Researcher: The target is the large ribosomal subunit protein uL30-like ferredoxin-like fold domain-containing protein from Fabaceae, or possibly one domain of it.

Target sequence: MKRRVKRRRGEKSTLCNKPIIVIRIQGKQDMHPTTRKHLLSLGLRKIFSAVFVKPTDGVMAKLARVEPYVTYGYPNLKSIKELIYKKGHAKIDRRKVPLTDNNLIEQELGRFGIVCIEDMVHQIENVGPYFMEVVRFMWPFELNKPADGLKGLKNRFKDGGDSGDREDLINELINKMN

Starting binder: MEEERELTDEEMRRLMELLIEFIRFEKMYEGAKNEDEKRELYKILDAILDEIEDEFEDENELQELIDEFEEE

In silico complex, binder last:
Amino acid sequence: MKRRVKRRRGEKSTLCNKPIIVIRIQGKQDMHPTTRKHLLSLGLRKIFSAVFVKPTDGVMAKLARVEPYVTYGYPNLKSIKELIYKKGHAKIDRRKVPLTDNNLIEQELGRFGIVCIEDMVHQIENVGPYFMEVVRFMWPFELNKPADGLKGLKNRFKDGGDSGDREDLINELINKMN
Amino acid sequence: MEEERELTDEEMRRLMELLIEFIRFEKMYEGAKNEDEKRELYKILDAILDEIEDEFEDENELQELIDEFEEE
């Protein structure tokens, strides 16, 4: 019964109500097939792809299963803005289209009261009621390889490696990759 | 010529077949007891995901479709 209901806004969360950015930092070398499926369902098809996610119990469980292949944390307002302005692309008719025209945004998201990039940033920063619609509208970010930010180890960040939760330190990595 | 956000009926059927196959073999993989069986099932699972990525590389809602399938 529960499995046939579409995902709804306001799903229970026991975590803080902040947006999370997830960055894929490892390829598919020796990856468990279920882990690879979870990365695909997150939209993380390529190394250095990045997506915004809502911190629900389901999403956090998925992040735990993909943890060796990703790093994640809490993007601040500056990071969110710079990602969307510099690398933001829309999904339009199966095409990757730069977010350079507010008319495009209004055309696709106007029914939710979202008519410009600043409205999109607001939804993401505050995990607004249309967070998922904004994220689905965007193509996953394709970030640059960080010049000196990764050690190339699967160890967690807190253990001296690259993966897992960086909390607010994710913003330093975003700056190096954007 | 405008394109819809949704896949054609044939493309949707193909994606669902691949996802159903993945779940079937995933359960077999989880239950496998010997190394040779696990290795073979791993190759099958990997090939299914390769096919999904290859056939639906440009599908802009693939992650949403996978999430909706898993919730059912």

Modeller: All the structures and binding effects discussed here are computed predictions, not measurements.

Researcher: What does L62F, in the binder's third helix, do?

Modeller: It is predicted to improve binding. The starting design cannot be placed on the target with confidence, whereas this candidate can, with Phe62 resting against the target's Leu40. The larger aromatic side chain may help settle the binder on that hydrophobic spot. This becomes the running best.

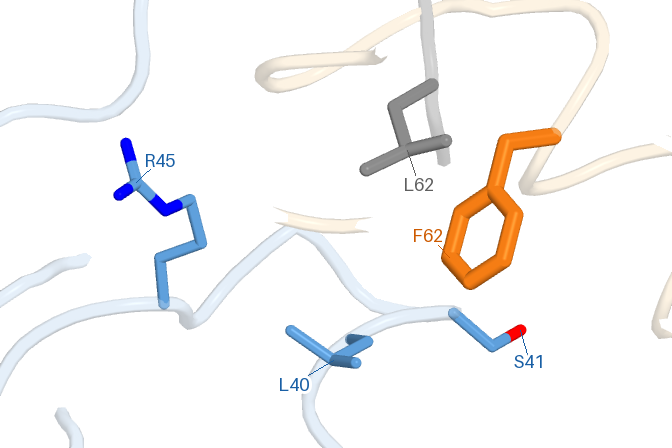
L62F near target Leu40, Ser41 and Arg45, with the old side chain in gray, the new one in orange and target residues in blue. Only one of the repeated predictions is pictured each time, with dashes for its possible hydrogen bonds; the text goes by what most predictions agree on, which may be fewer bonds.

Researcher: And E26F, in the first helix?

Modeller: Predicted affinity is far lower, so Glu26 stays. Its carboxylate hydrogen-bonds to the target's Thr34 and forms a salt bridge with Lys37. Phenylalanine can do neither, and the model no longer finds a reliable placement for the binder. Those polar contacts probably help hold it in position.

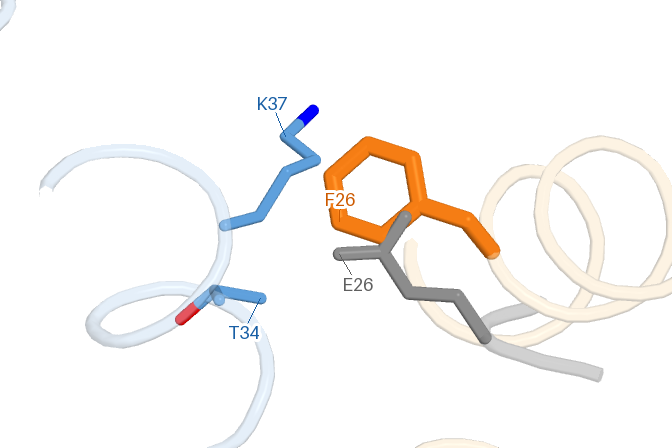
E26F with target Thr34 and Lys37.

Researcher: How does Q63L fare, in the third helix?

Modeller: Predicted affinity is about the same. Gln63 and Leu63 both lie against the target's Ser41, so a hydrophobic side chain seems to offer nothing extra here. The running best keeps glutamine.

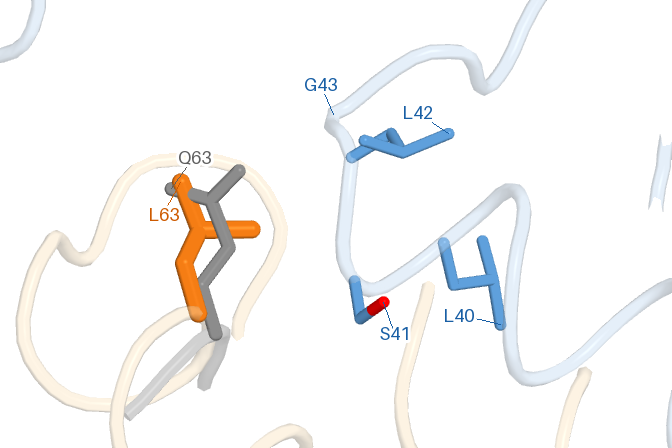
Q63L with target Leu40, Ser41, Leu42 and Gly43.

Researcher: What about Y29Q in the first helix together with Y42R in the second?

Modeller: The pair is predicted to improve binding, and both substitutions enter the running best. Tyr29 leans on the target's His32, while Gln29 hydrogen-bonds to it. Tyr42 hydrogen-bonds to the backbone of target Met31 and touches Pro33; Arg42 does the same and also reaches the backbone of Asp30. Flexible polar side chains may suit this target loop, but this candidate cannot tell us which substitution is responsible.

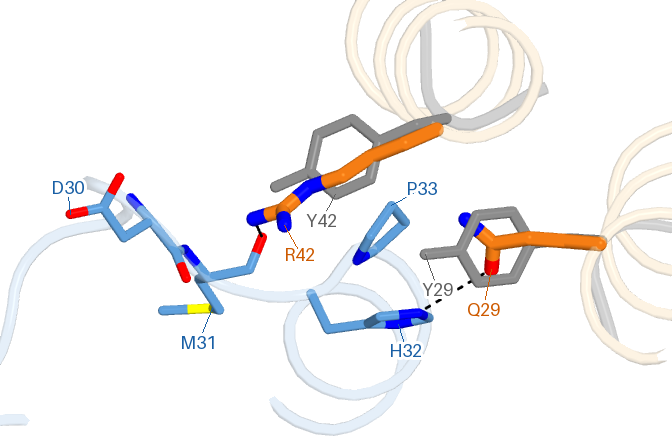
Y29Q and Y42R with target Asp30, Met31, His32 and Pro33.

Researcher: What happens with E59P, in the loop before the third helix?

Modeller: Binding is predicted to be essentially unchanged. Glu59 lies against the target's Arg94 and forms a salt bridge with it. Proline gives that up and meets target Pro140 instead, while the binder's Asp58 gains a salt bridge with Lys91. The gains may offset the loss. Glu59 is retained.

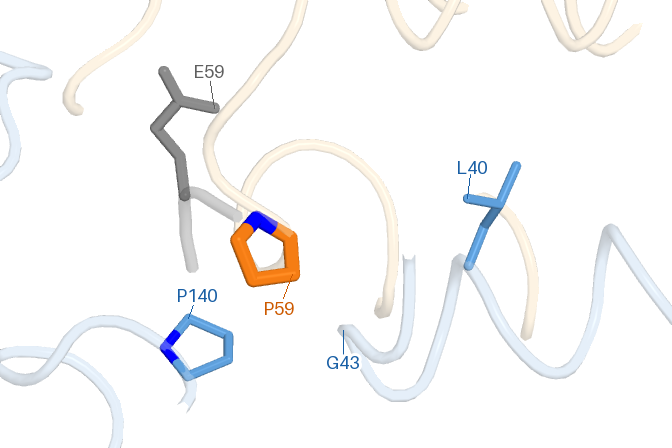
E59P with target Leu40, Gly43 and Pro140, the old binder overlaid on the new pose.

Researcher: And its neighbour, with N60I?

Modeller: That is predicted to impair binding. Asn60, early in the third helix, sits against the target's Arg136, but isoleucine finds no lasting contact with the target. A branched, nonpolar side chain seems a poor match for these charged surroundings, and Asn60 stays.

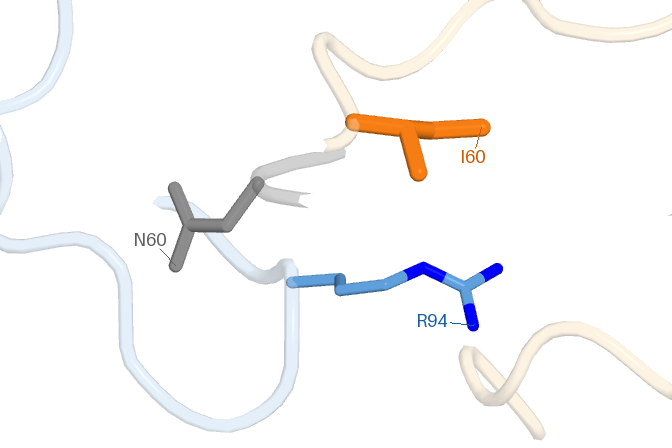
N60I with target Arg94, the old binder overlaid on the new pose.

Researcher: Back at position 63, what does Q63E do?

Modeller: Predicted affinity is lower, so it is not kept. In the running best, Gln63 only grazes the target's Ser41, Gly43 and Lys91, and Glu63 rests against Ser41. Those contacts do not explain the drop. Since neutral leucine is tolerated, the negative charge may be the trouble.

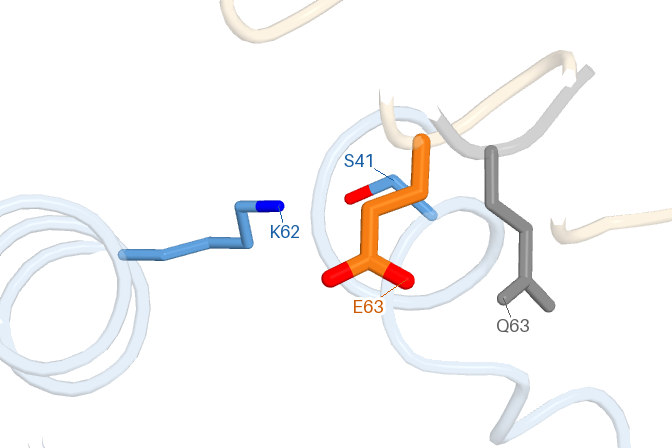
Q63E with target Ser41 and Lys62, the old binder overlaid on the new pose.

Researcher: Does E53D, in the second helix, make a difference?

Modeller: It is predicted to impair binding. Glu53 forms a salt bridge with the target's Arg36, lies against Leu40 and makes a backbone hydrogen bond with Arg45. Aspartate, shorter by one methylene, pairs with both arginines but loses the Leu40 contact and the hydrogen bond. Charge alone appears insufficient, and Glu53 remains.

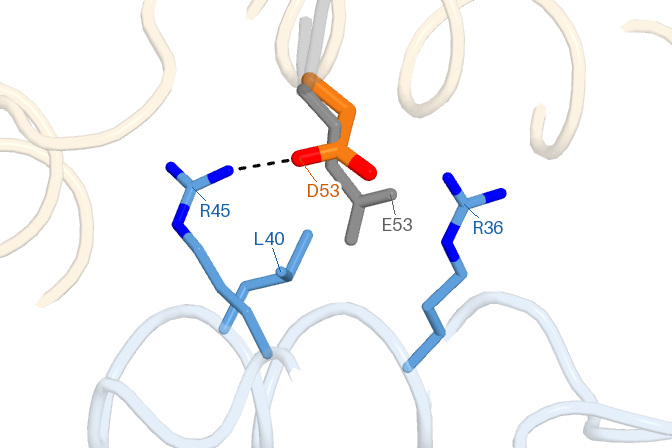
E53D with target Arg36, Leu40 and Arg45.

Researcher: What if E26D is combined with D67E in the third helix?

Modeller: Predicted affinity is lower, and neither substitution is carried forward. Asp26 keeps the hydrogen bond to the target's Thr34 but loses the salt bridge with Lys37. Position 67 pairs with target Lys62 as either acid. The shorter reach at 26 is a plausible cause, though the two effects cannot be separated.

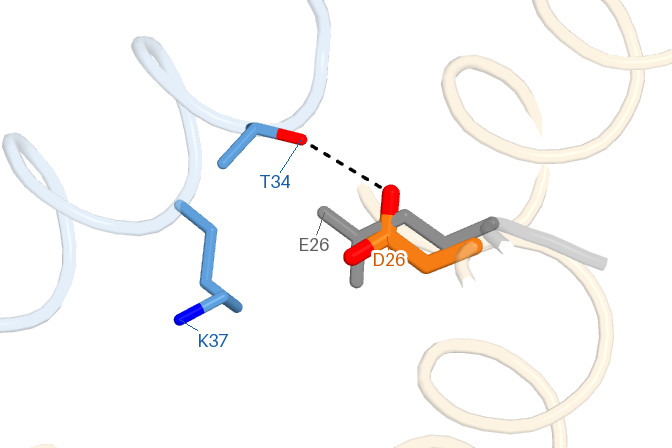
E26D with target Thr34 and Lys37.

Researcher: How about Q63R?

Modeller: It is predicted to improve binding greatly, and it joins the running best. Where glutamine makes only glancing contact, Arg63 hydrogen-bonds to the backbone of the target's Ser41 and Leu42 and lies against Gly43. Its long side chain ends in hydrogen-bond donors suited to backbone carbonyls, a combination that glutamine, leucine and glutamate lack. That apparently outweighs the like charge of target Lys91 nearby.

The rest of the interface adjusts too. The binder's Glu6 gains a backbone hydrogen bond with Arg94, Glu57 meets Trp139, and Asp58 pairs with Lys91, while Phe62 leaves Leu40. Some of the benefit may come from this wider rearrangement.

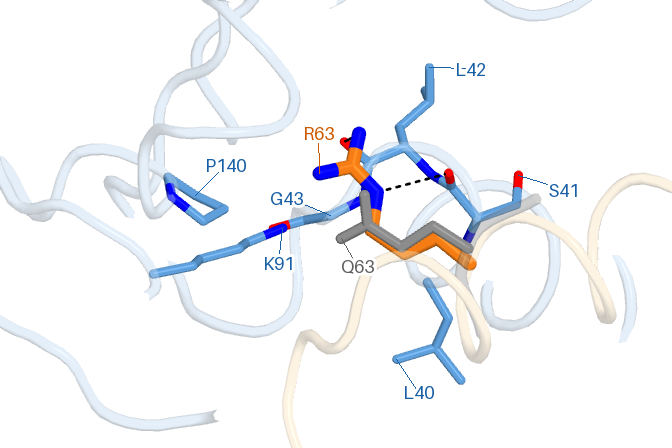
Q63R with target Leu40, Ser41, Leu42, Gly43, Lys91 and Pro140.

Researcher: Further along that helix, what does E70D do?

Modeller: Predicted affinity hardly moves. Glu70 lies against the target's Lys37 and His38, hydrogen-bonds to His38 and Ser41, and pairs with Lys62. Asp70 keeps the His38 bond and pairs with Lys37 instead, while the binder's Glu53 gains a salt bridge with Arg45. With lysines on hand at different distances, either acid seems able to find a partner. Glu70 stays.

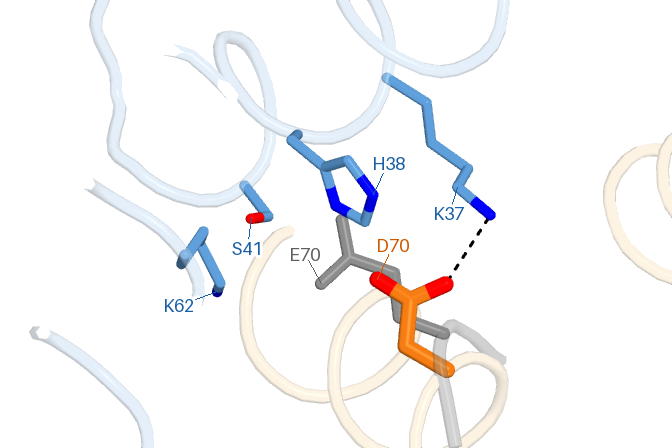
E70D with target Lys37, His38, Ser41 and Lys62.

Researcher: And L45G, in the second helix?

Modeller: There is little change in predicted affinity. Leu45 rests on the target's Pro33, which glycine only brushes. Meanwhile the binder's Phe22, Arg42 and Leu49 pick up contacts with Thr34, His32 and Lys37 respectively, perhaps compensating. The running best keeps leucine.

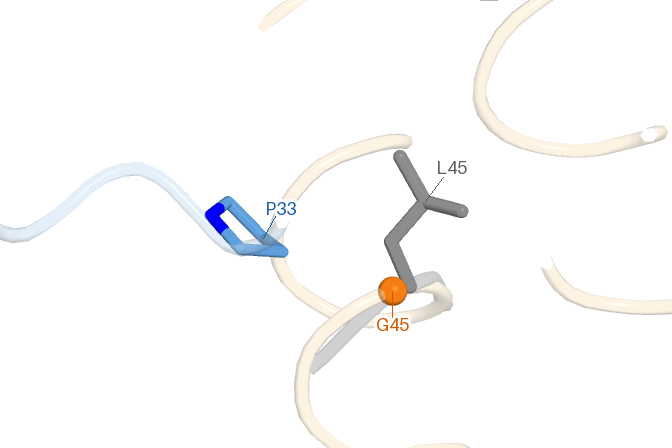
L45G with target Pro33.

Researcher: How does E53D fare now that Arg63 is present?

Modeller: Here it is predicted to impair binding severely, so Glu53 stays. Asp53 again pairs with the target's Arg36 and Arg45, and this time keeps the backbone hydrogen bond. It loses glutamate's close fit against Leu40 and Arg45, and the binder's Asp46 loses its salt bridge with Arg36. Both aspartate candidates lack the Leu40 contact, which suggests that glutamate's extra length matters.

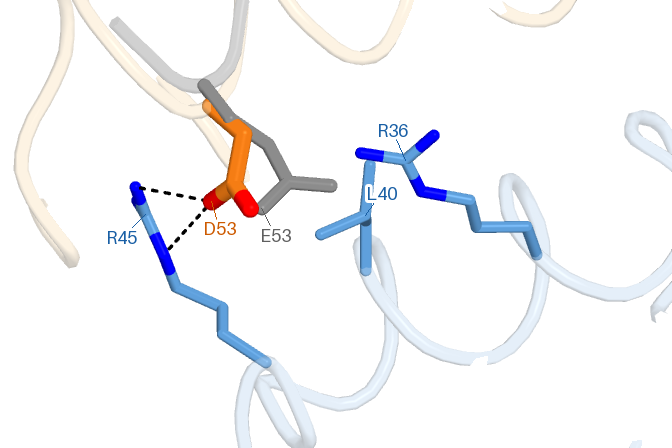
E53D with target Arg36, Leu40 and Arg45.

Researcher: What comes of Q29Y together with N60I?

Modeller: Predicted affinity is much lower, and both are discarded. Tyr29 still hydrogen-bonds to the target's His32 and also leans on it. Asn60 in the running best hydrogen-bonds to Lys91 and to the backbone of Arg136, whereas Ile60 merely touches Lys91. The binder's Glu6 and Glu57 also lose their backbone hydrogen bonds with Arg94 and Arg45, although Phe62 returns to Leu40. The polar contacts lost at 60 could account for part of the drop.

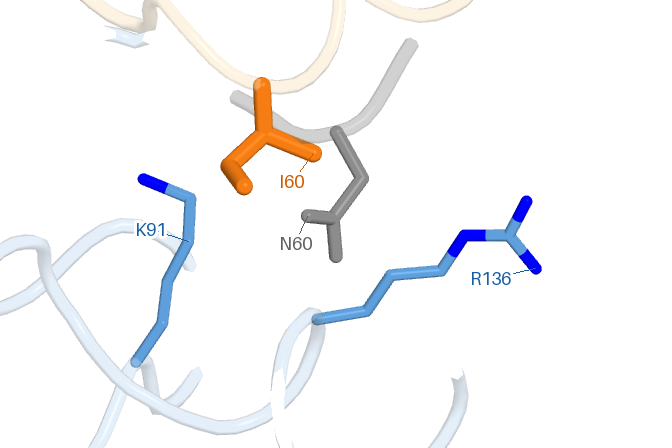
N60I with target Lys91 and Arg136.

Researcher: And Q29Y by itself?

Modeller: It is predicted to impair binding, though less than the pair, which suggests N60I adds a cost of its own. Tyr29 lies against the target's His32 without glutamine's hydrogen bond, and the binder shifts. Its Glu6 and Glu57 again lose their backbone bonds, and its Glu3 approaches the like-charged Asp93 of the target. Since tyrosine does bond to His32 in the paired candidate, its bulk and effect on the overall fit may matter more than that bond. Gln29 stays.

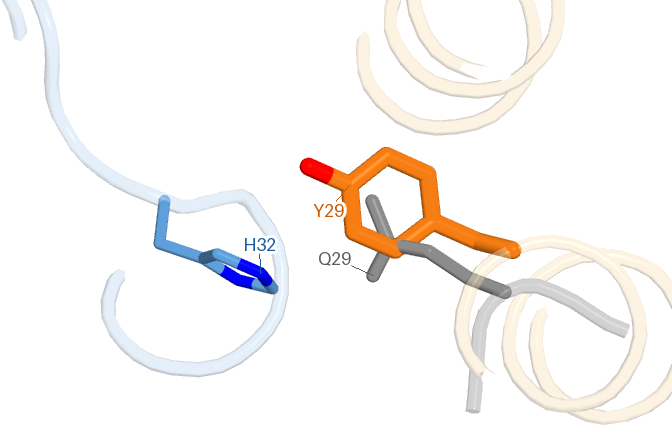
Q29Y with target His32.

Researcher: What does I66M do, in the third helix?

Modeller: Predicted affinity falls sharply, and Ile66 is retained. Isoleucine sits against the target's Lys37 and Ser41, while methionine touches only Ser41. The binder's Glu6 and Glu11 both lose hold of Arg94, and new contacts, including one between its Glu53 and target Lys28, appear not to compensate. A compact, branched side chain may seat the helix better than a long, flexible one.

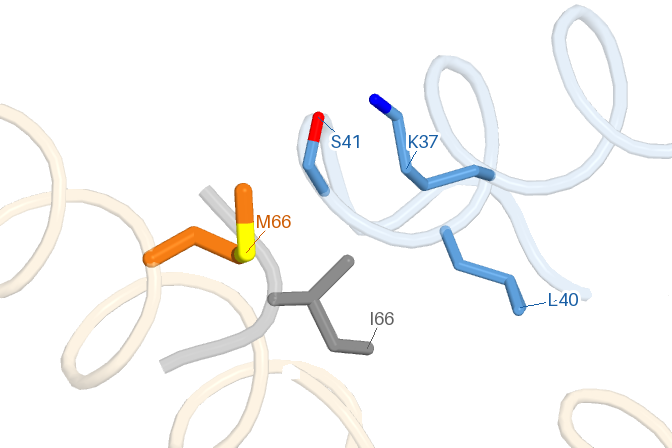
I66M with target Lys37, Leu40 and Ser41.

Researcher: And N60I combined with I66M?

Modeller: Together they are predicted to impair binding greatly, and neither is kept. Ile60 loses asparagine's hydrogen bonds and only skims the target's Arg45 and Trp139. Met66 touches both Lys37 and Ser41 here, so simply reaching Lys37 is not enough. The binder shifts, its Glu6 and Glu11 again let go of Arg94, and its Glu53 leaves Leu40. Each substitution is unfavorable alone, so both may contribute.

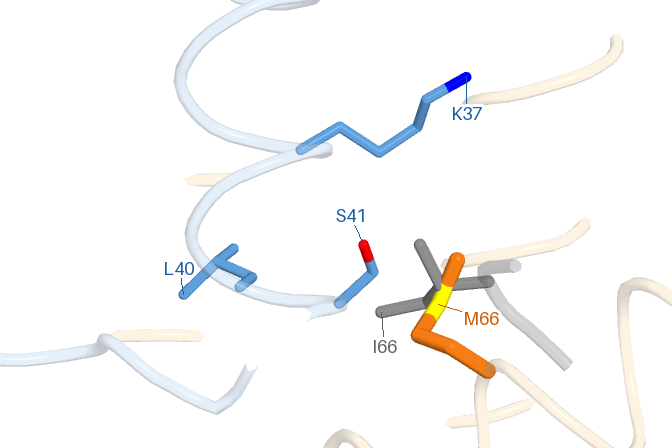
I66M with target Lys37, Leu40 and Ser41.

Researcher: Which design comes out best overall?

Modeller: The one carrying Y29Q, Y42R, L62F and Q63R. Its predicted affinity is far higher than the starting design's, and its interface is modelled with confidence.

Final binder: MEEERELTDEEMRRLMELLIEFIRFEKMQEGAKNEDEKRELRKILDAILDEIEDEFEDENEFRELIDEFEEE

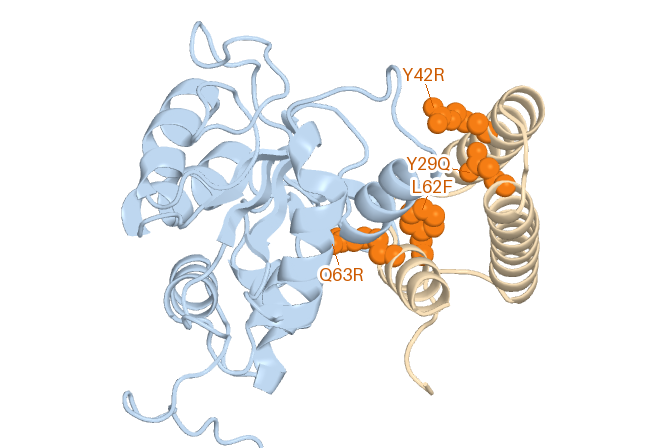
The whole final complex, with the target in pale blue, the binder in pale orange and side chains that differ from the start as orange spheres.

Researcher: So what does this target want from a binder?

Modeller: The predictions favor an acidic face against its lysines and arginines, with side chains of the right reach. They prefer glutamate at binder position 26, for target Thr34 and Lys37, and at 53, where it combines a salt bridge to Arg36 with contact against Leu40. Binder Asp46, Asp50, Asp58, Glu64 and Asp67 add further salt bridges, though their individual worth is untested.

They also favor well-placed hydrogen bonds: arginine at 63 for the backbone of target Ser41 and Leu42, asparagine at 60 for Lys91 and Arg136, and glutamine at 29 for His32. Among nonpolar residues, isoleucine is preferred at 66, against Lys37 and Ser41. Phe62 helps early but loses its target contact in the final model, and Arg42 is never assessed alone. Positions 45, 59 and 70 tolerate the substitutions tried.

The predictions argue against nonpolar replacements at 26 and 60, shortening the acid at 53, an acid at 63, tyrosine at 29 and methionine at 66.